The starting design is an antibody Fv directed at a histone acetyltransferase Rv0428c-like SH3 domain-containing protein from Actinomycetes. Every structure and outcome here is computed, with no binding measured in the lab.

Target sequence: MRITGSDVGRRVSVRRVLEVGPEGRPVFGDVVGELLSWTDGRLAVRRRDGAVVEVDERALVAGKTVPPPPARRGRRRGAGGDG

Starting design: VH: QVQLVQSGAEVKKPGASVKVSCKASGYTFTNYPIHWVRQAPGQGLEWMGRINLIFNIIKYAPRLQDRVTMTRDTSTSTVYMELSSLRSEDTAVYYCAREFPFTGLDYWGQGTTVTVSS VL: DVVMTQSPLSLPVTLGQPASISCKSSQSLFDSNFGNLLHWFQQRPGQSPRRLIYKASNRSSGVPDRFSGSGSGTDFTLKISRVEAEDVGVYYCMQSKQATPTFGQGTRLEIK

Co-folded model of the target and the binder:
Amino acid sequence: MRITGSDVGRRVSVRRVLEVGPEGRPVFGDVVGELLSWTDGRLAVRRRDGAVVEVDERALVAGKTVPPPPARRGRRRGAGGDG
Amino acid sequence: QVQLVQSGAEVKKPGASVKVSCKASGYTFTNYPIHWVRQAPGQGLEWMGRINLIFNIIKYAPRLQDRVTMTRDTSTSTVYMELSSLRSEDTAVYYCAREFPFTGLDYWGQGTTVTVSS
Amino acid sequence: DVVMTQSPLSLPVTLGQPASISCKSSQSLFDSNFGNLLHWFQQRPGQSPRRLIYKASNRSSGVPDRFSGSGSGTDFTLKISRVEAEDVGVYYCMQSKQATPTFGQGTRLEIK
């Protein structure tokens, strides 16, 4: 359910605090991709487009492993492969 | 409406342990890490550690890591700090404090006085 | 380990006069995502600390506008434009840039 360091190499969805707005209100963002590392208090997640997003574990709000992304032809042309 | 209510004062002998509780109310308990900070008489603030309540990720102050344990009970919205092998230098007021990440410690408990004396 | 140095450590002030407290850090507190991770707290006699300012310059809810924070990087200042009797207490800066937060030594504000 909740991700740990043992999930390195798996595809994850991570929600974290991006900034704190007026009156201390949080702004959250999600990143989905391969968990490359979780060391020294930081997670590194590689998105499907290749960009690597670093997440401070202190900003982490939620995280779970997720299924593989849909095939490139996706739902536009019919059912894709299952993952 | 946010409140952090701590357990009562403790008097301990050297070598004993103390466990202080911090009960949260008025917000979603697991959404905010809890820190512990202590203050010896007439002295400044010393950070002891932090617990993330969703992932149970704990960071202890290096000076205290061998003697401090932080735990949580989500069913009672309560965080605990246990300090073992007490010394007279551990005489202090112990505070729990809530953090919304990266904005400091926005709400503090009332403090728990721990006195360690022979 | 980030060292936080406050000055002065003792600050006697006449009622109605301004006060200024310096906090200097041994490393930059600037974070590209979150800004300057420096926070100010007030502790009145016999009370728990309360947050005054977060992220260098943001006033917490309920804090009078005579309190203001400024600075960036390694040099930060808390100002009180006109000191009132209820401002007596000890003021602390704290950094949260590193995983281990650290406090300054405190500045004791007293009325002359």
């Amino acid at each position: 359910m909740r991700i740990t360091g043992s999930d390195v190499g798996r595809r994850v969805s991570v929600r974290r605090v991006l900034e704190v707005g007026p009156e201390g209100r949080p702004v959250f963002g999600d990143v989905v991709g391969e968990l490359l590392s979780w060391t020294d208090g930081r997670l590194a997640v590689r998105r499907r487009d290749g960009a690597v997003v670093e997440v401070d574990e202190r900003a982490l709000v939620a995280g779970k492993t997720v299924p593989p992304p849909p095939a490139r032809r996706g739902r536009r042309r019919g059912a894709g492969g299952d993952g | 409406q946010v409140q952090l209510v701590q357990s009562g004062a403790e008097v301990k002998k050297p070598g004993a342990s103390v466990k202080v509780s911090c009960k949260a109310s008025g917000y979603t308990f697991t959404n905010y890490p809890i820190h512990w900070v202590r203050q010896a008489p007439g002295q400044g603030l010393e950070w002891m550690g932090r617990i993330n309540l969703i992932f149970n990720i704990i960071k202890y102050a290096p000076r205290l890591q061998d003697r401090v344990t932080m735990t949580r009970d989500t069913s009672t919205s309560t965080v605990y700090m246990e300090l073992s092998s007490l010394r007279s230098e551990d005489t202090a007021v112990y505070y729990c404090a809530r953090e919304f990440p990266f904005t400091g410690l926005d709400y503090w408990g009332q403090g728990t006085t721990v006195t360690v004396s022979s | 380990d980030v060292v936080m140095t406050q000055s002065p450590l003792s600050l006697p002030v006449t009622l109605g006069q301004p006060a200024s407290i310096s906090c200097k850090s041994s490393q930059s507190l600037f974070d590209s995502n979150f800004g300057n991770l420096l926070h100010w707290f007030q502790q009145r006699p016999g009370q728990s600390p309360r947050r005054l300012i977060y992220k260098a310059s943001n006033r917490s809810s309920g804090v009078p506008d005579r309190f203001s924070g400024s600075g960036s990087g390694t040099d930060f200042t808390l100002k009180i434009s006109r000191v009132e009797a209820e401002d007596v207490g000890v003021y602390y800066c704290m950094q949260s840039k590193q995983a281990t937060p650290t406090f300054g030594q405190g500045t004791r504000l007293e009325i002359k």

Binder residues carry H: or L: for the heavy or light chain and are numbered sequentially along each. Target residues have no prefix.

In CDR-H2, H:I54 and H:F55 together cover R2 and the stretch from L60 to A62, while H:I57 rests on W38 and E57. In CDR-H3, H:F100 lies against V17, V20 and P26, and H:F102 against D56, R58 and A59. L:F34 covers V17 through E19, and the backbone of CDR-L3 hydrogen-bonds to R58.

What happens with I to V at position H:54?

Result: Predicted affinity decreases. The smaller valine still touches R2 and V61, and its backbone gains a hydrogen bond to R2. Farther away, H:F100 and L:F34 lose V17, and L:Y54 loses its bond to the G24 backbone, which may outweigh the gains around CDR-H2.

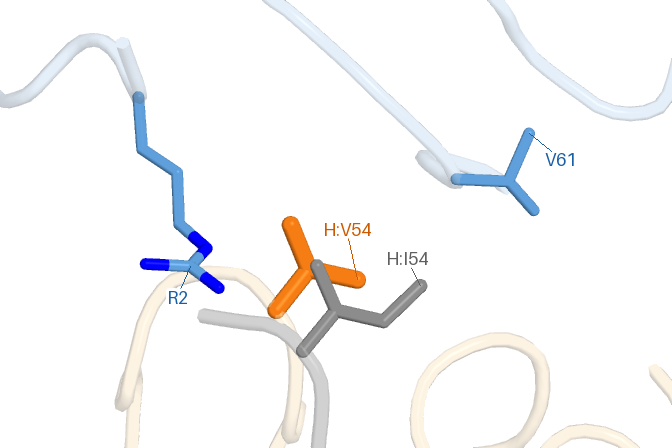
I to V at H:54 beside R2 and V61, with the old side chain gray, the new one orange and target residues blue. Here and below, any dashes link polar atoms that lie close in one sampled model; only those that persist from model to model count as bonds in the text.

How about P to Q at position H:101?

Result: Predicted affinity is about the same, and proline stays. Proline only grazes V20 and R58, whereas glutamine reaches P26. Neighboring H:F100 lets go of V17, V20 and P26, at little apparent net cost.

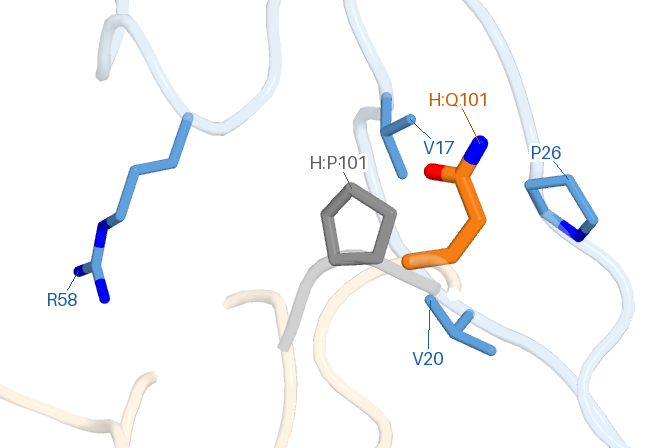
P to Q at H:101, with V17, V20, P26 and R58.

What does Q to W at position L:98 do?

Result: The variant underperforms in silico. Either residue bonds to R58 through its backbone, so the bulky indole adds no contact of its own. H:P101 gains V17 and H:I54 loses R2, a trade that does not clearly explain the decline.

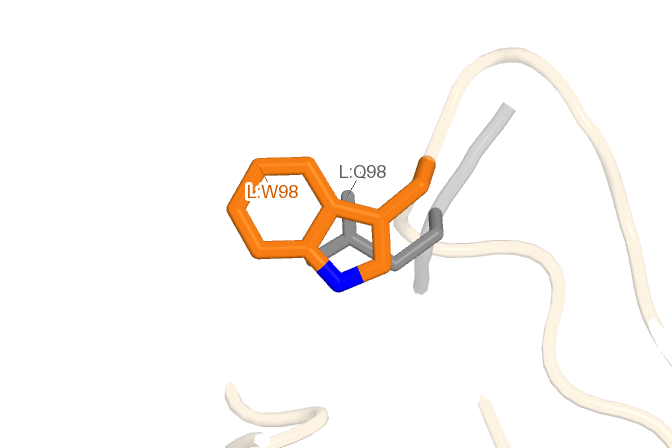
Q to W at L:98, with no target residue near enough to show.

What if P to I at position H:33 comes with I to L at position H:57?

Result: Predicted affinity increases, and both changes enter the working design. H:I33 brushes R58, where proline had no steady contact, and H:L57 keeps the contacts with W38 and E57. H:F100 also picks up F28. A better hydrophobic fit is plausible, but neither change can be credited alone.

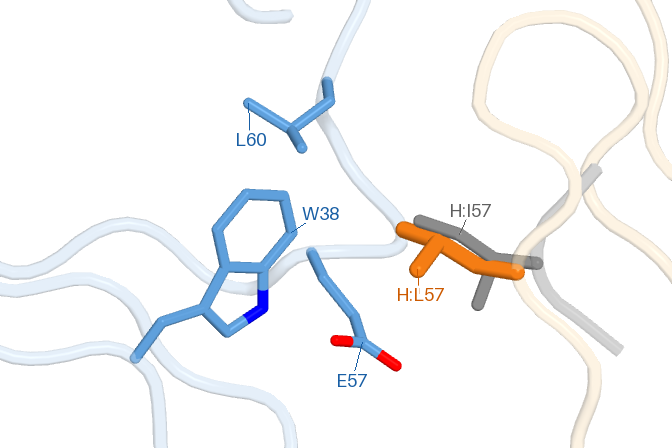
I to L at H:57, with W38, E57 and L60.

How does I to V at position H:54 fare alongside L to V at position H:57?

Result: The pair underperforms by a wide margin in silico. H:V54 keeps the backbone bond to R2 that isoleucine now makes, and adds contact with V61. The shorter H:V57 holds W38 but loses E57, suggesting that reach matters here. The contact of H:F100 with F28 and the bond from L:Q98 to R58 also disappear.

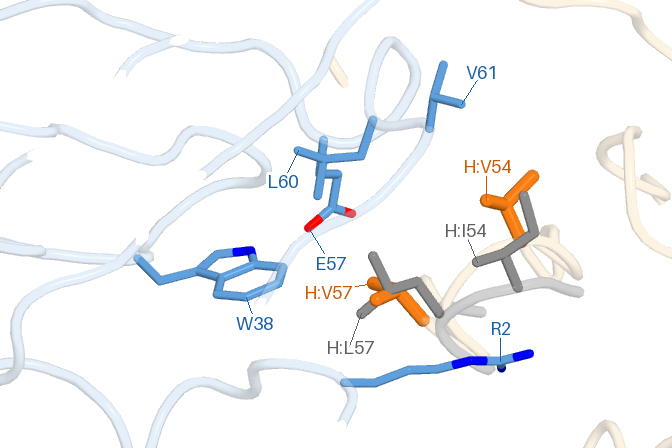
I to V at H:54 and L to V at H:57, with R2, W38, E57, L60 and V61.

What comes of N to I at position L:58?

Result: Predicted affinity decreases. This CDR-L2 asparagine has no steady partner, while isoleucine touches P22. The contacts do not explain the decline, but they show that an added hydrophobic contact need not help.

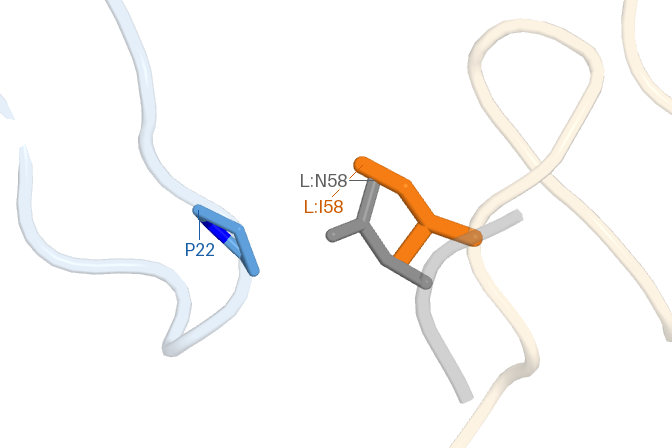
N to I at L:58, next to P22.

What about F to L at position H:100 with F to Y at position H:102?

Result: Predicted affinity decreases sharply. H:F100 spans V17, V20, P26 and F28, of which leucine keeps only V20. H:Y102 retains D56 and A59 but loses R58, and light-chain hydrogen bonds from L:K55 to V20 and from L:Q98 to R58 go too. The missing ring, the added hydroxyl or both could be responsible.

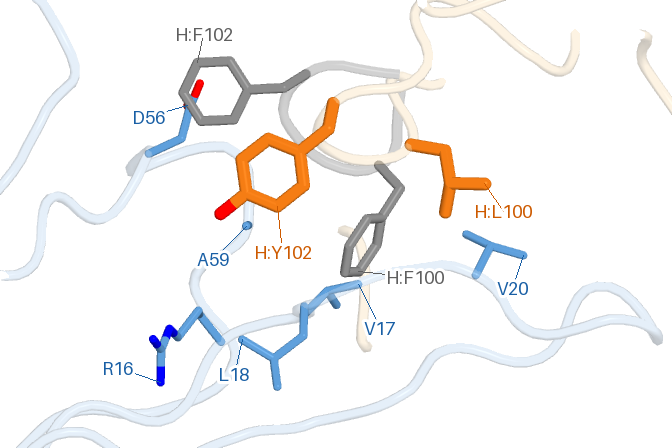
F to L at H:100 and F to Y at H:102, with the old binder laid onto the new pose near R16, V17, L18, V20, D56 and A59.

What follows from F to Y at position H:100 plus A to V at position L:99?

Result: This variant underperforms heavily in silico. Tyrosine touches V20 and G24, giving up V17, P26 and F28, perhaps because its hydroxyl suits that nonpolar patch poorly. L:V99 swaps a glancing contact with R58 for one with D40, and may share the blame.

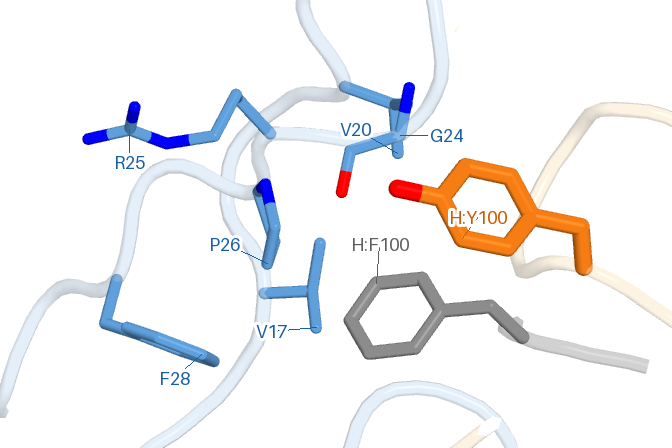
F to Y at H:100, with V17, V20, G24, R25, P26 and F28.

And F to V at position H:100 with F to R at position L:34?

Result: Predicted affinity decreases. Valine reaches only V20, and arginine makes no lasting contact where L:F34 covered V17 through E19. Hydrogen bonds to R2, V20 and R58 are lost elsewhere. Removing both rings probably leaves the target's largely hydrophobic strand poorly covered.

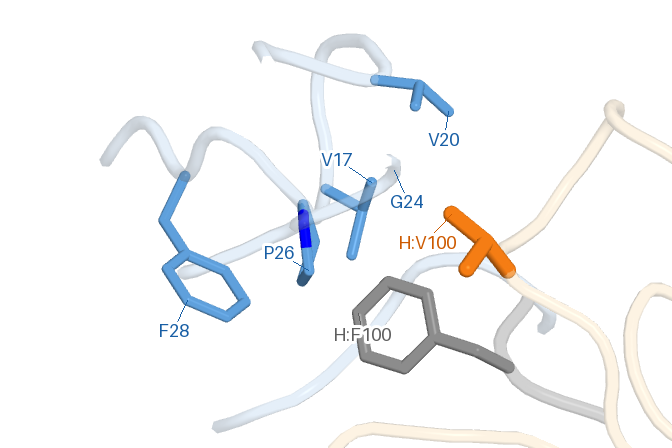
F to V at H:100, with V17, V20, G24, P26 and F28.

How does the design respond to L to H at position H:57?

Result: There is a large decrease in predicted affinity. Leucine sits against W38 and E57, but the histidine variant cannot be placed reliably on the target, so its contacts are unknown. A polar ring may be a poor substitute for an aliphatic chain beside W38.

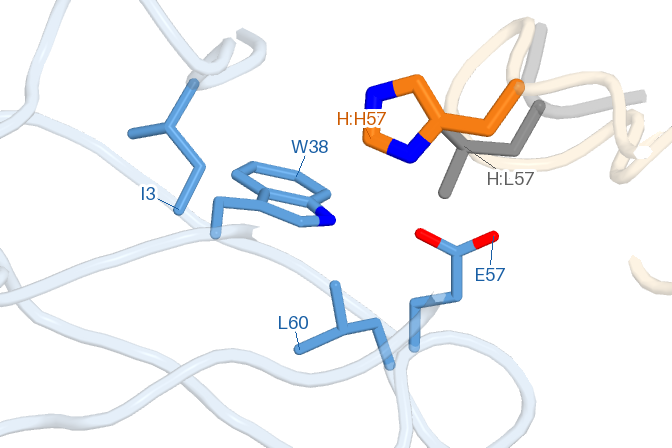
L to H at H:57, with I3, W38, E57 and L60.

What do F to Q at position H:55 and A to Y at position L:99 do together?

Result: The variant strongly underperforms in silico. Glutamine keeps L60 and V61 and bonds to the V61 backbone, but loses R2 and A62, while H:L57 comes off W38. L:Y99 reaches well beyond alanine, touching G41, E57 and R58 and hydrogen-bonding to E57. The new polar bonds may not repay the lost packing, or tyrosine may carry its own cost.

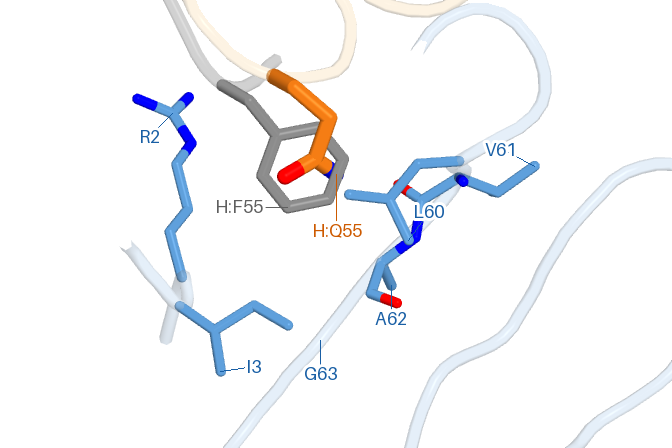
F to Q at H:55, with R2, I3 and L60 through G63.

What about pairing P to V at position H:101 with A to Q at position L:99?

Result: The variant outperforms the working design in silico and replaces it. Proline by now rests on R58 and A59, whereas valine covers V17, V20 and A59 as H:F100 releases V17, V20 and F28. Where alanine only skimmed R58, L:Q99 meets D40 and G41 and hydrogen-bonds to D56. H:R50 also gains a salt bridge with E57. Each new side chain seems to match the polarity of its surroundings, though their contributions cannot be separated.

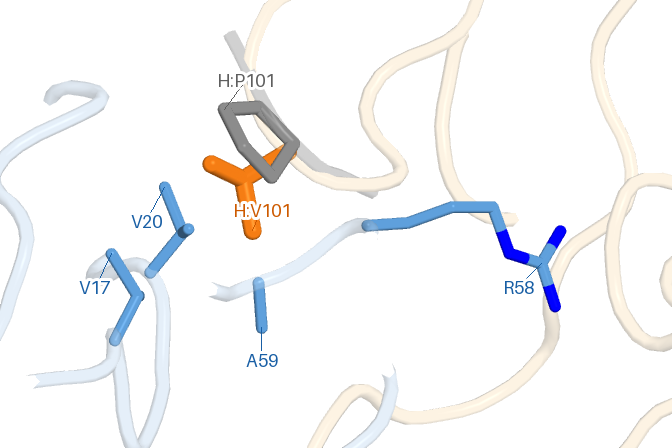
P to V at H:101, with V17, V20, R58 and A59.

Where does L to T at position H:57, with Q to S at position L:99, lead?

Result: Predicted affinity decreases steeply. Threonine hydrogen-bonds to E57 but leaves W38. Serine loses D40, G41 and D56, and the salt bridge from H:R50 breaks. Both replacements may simply be too short.

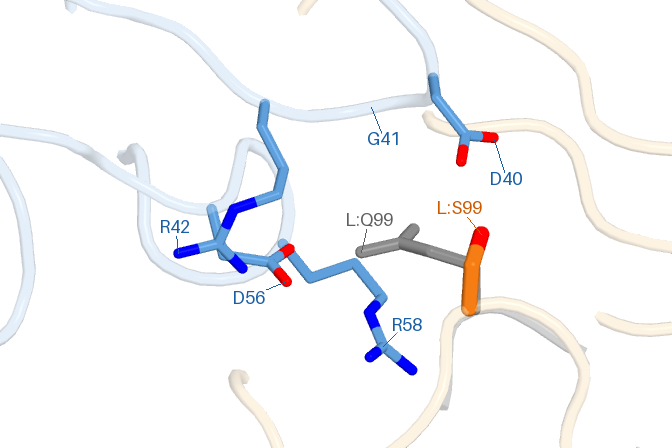
Q to S at L:99, with D40, G41, R42, D56 and R58.

What is the effect of R to S at position H:50 with I to L at position H:54?

Result: Predicted affinity holds roughly steady, and neither change is kept. Serine gives up the E57 salt bridge and the contact with R58, but also removes a positive charge from beside that arginine. H:K59 takes over the bridge, and H:L54 adds packing against R2 while keeping the backbone bond. These effects may cancel.

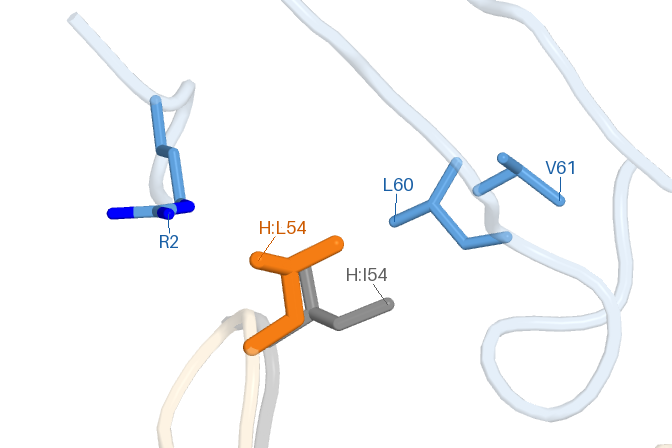
I to L at H:54, with R2, L60 and V61.

What happens with N to H at position H:52?

Result: Predicted affinity increases, and histidine is kept. Asparagine hydrogen-bonds to the E57 backbone, while histidine bonds to the L60 backbone and lies against R58. The gain belongs to this single change, probably because the imidazole ring can pack and hydrogen-bond at once.

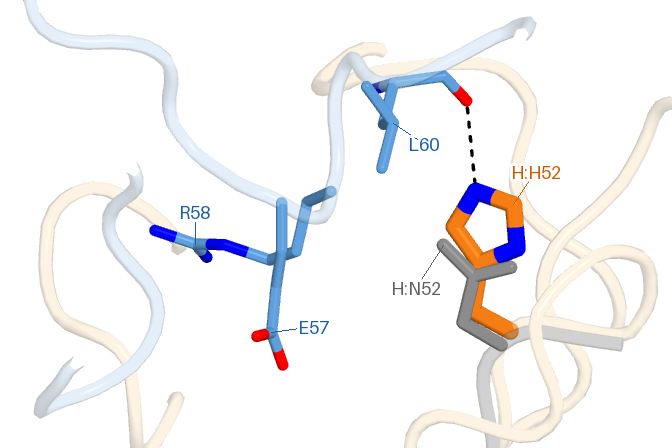
N to H at H:52, with E57, R58 and L60.

This last variant is the best overall and far outperforms the starting design in silico. It carries P to I at H:33, N to H at H:52, I to L at H:57, P to V at H:101 and A to Q at L:99.

Final design: VH: QVQLVQSGAEVKKPGASVKVSCKASGYTFTNYIIHWVRQAPGQGLEWMGRIHLIFNLIKYAPRLQDRVTMTRDTSTSTVYMELSSLRSEDTAVYYCAREFVFTGLDYWGQGTTVTVSS VL: DVVMTQSPLSLPVTLGQPASISCKSSQSLFDSNFGNLLHWFQQRPGQSPRRLIYKASNRSSGVPDRFSGSGSGTDFTLKISRVEAEDVGVYYCMQSKQQTPTFGQGTRLEIK

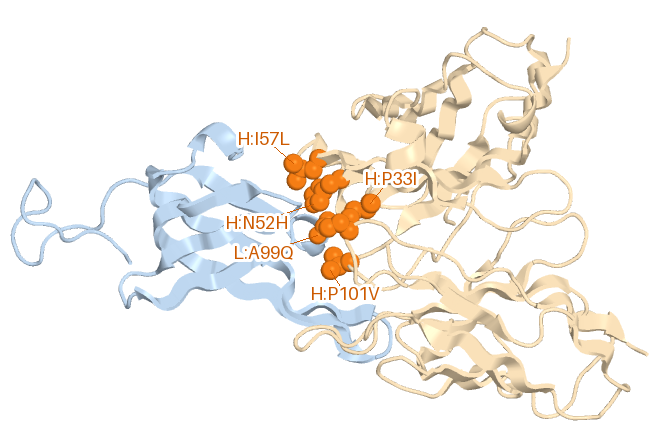
The final complex, with the target pale blue, the binder pale orange and the changed side chains as orange spheres.

The predictions favor a binder that surrounds R58, with H:I33, H:H52 and H:F102 against it and the backbone of L:96 through L:98 supplying hydrogen bonds. On the patch around V17, V20 and P26, they favor nonpolar cover shared among H:F100, H:V101 and L:F34. CDR-H2 does best with leucine at H:57 against W38 and phenylalanine at H:55 across L60 to A62. Polar groups appear useful where they both pack and bond, as histidine at H:52 and glutamine at L:99 do.

The predictions disfavor short or polar residues at H:57, valine at H:54, isoleucine at L:58 and tryptophan at L:98. Every variant that replaces an interface phenylalanine also underperforms in silico, although each carries a second change. The safer course against this target is to keep those rings and avoid trading hydrophobic cover for a new hydrogen bond.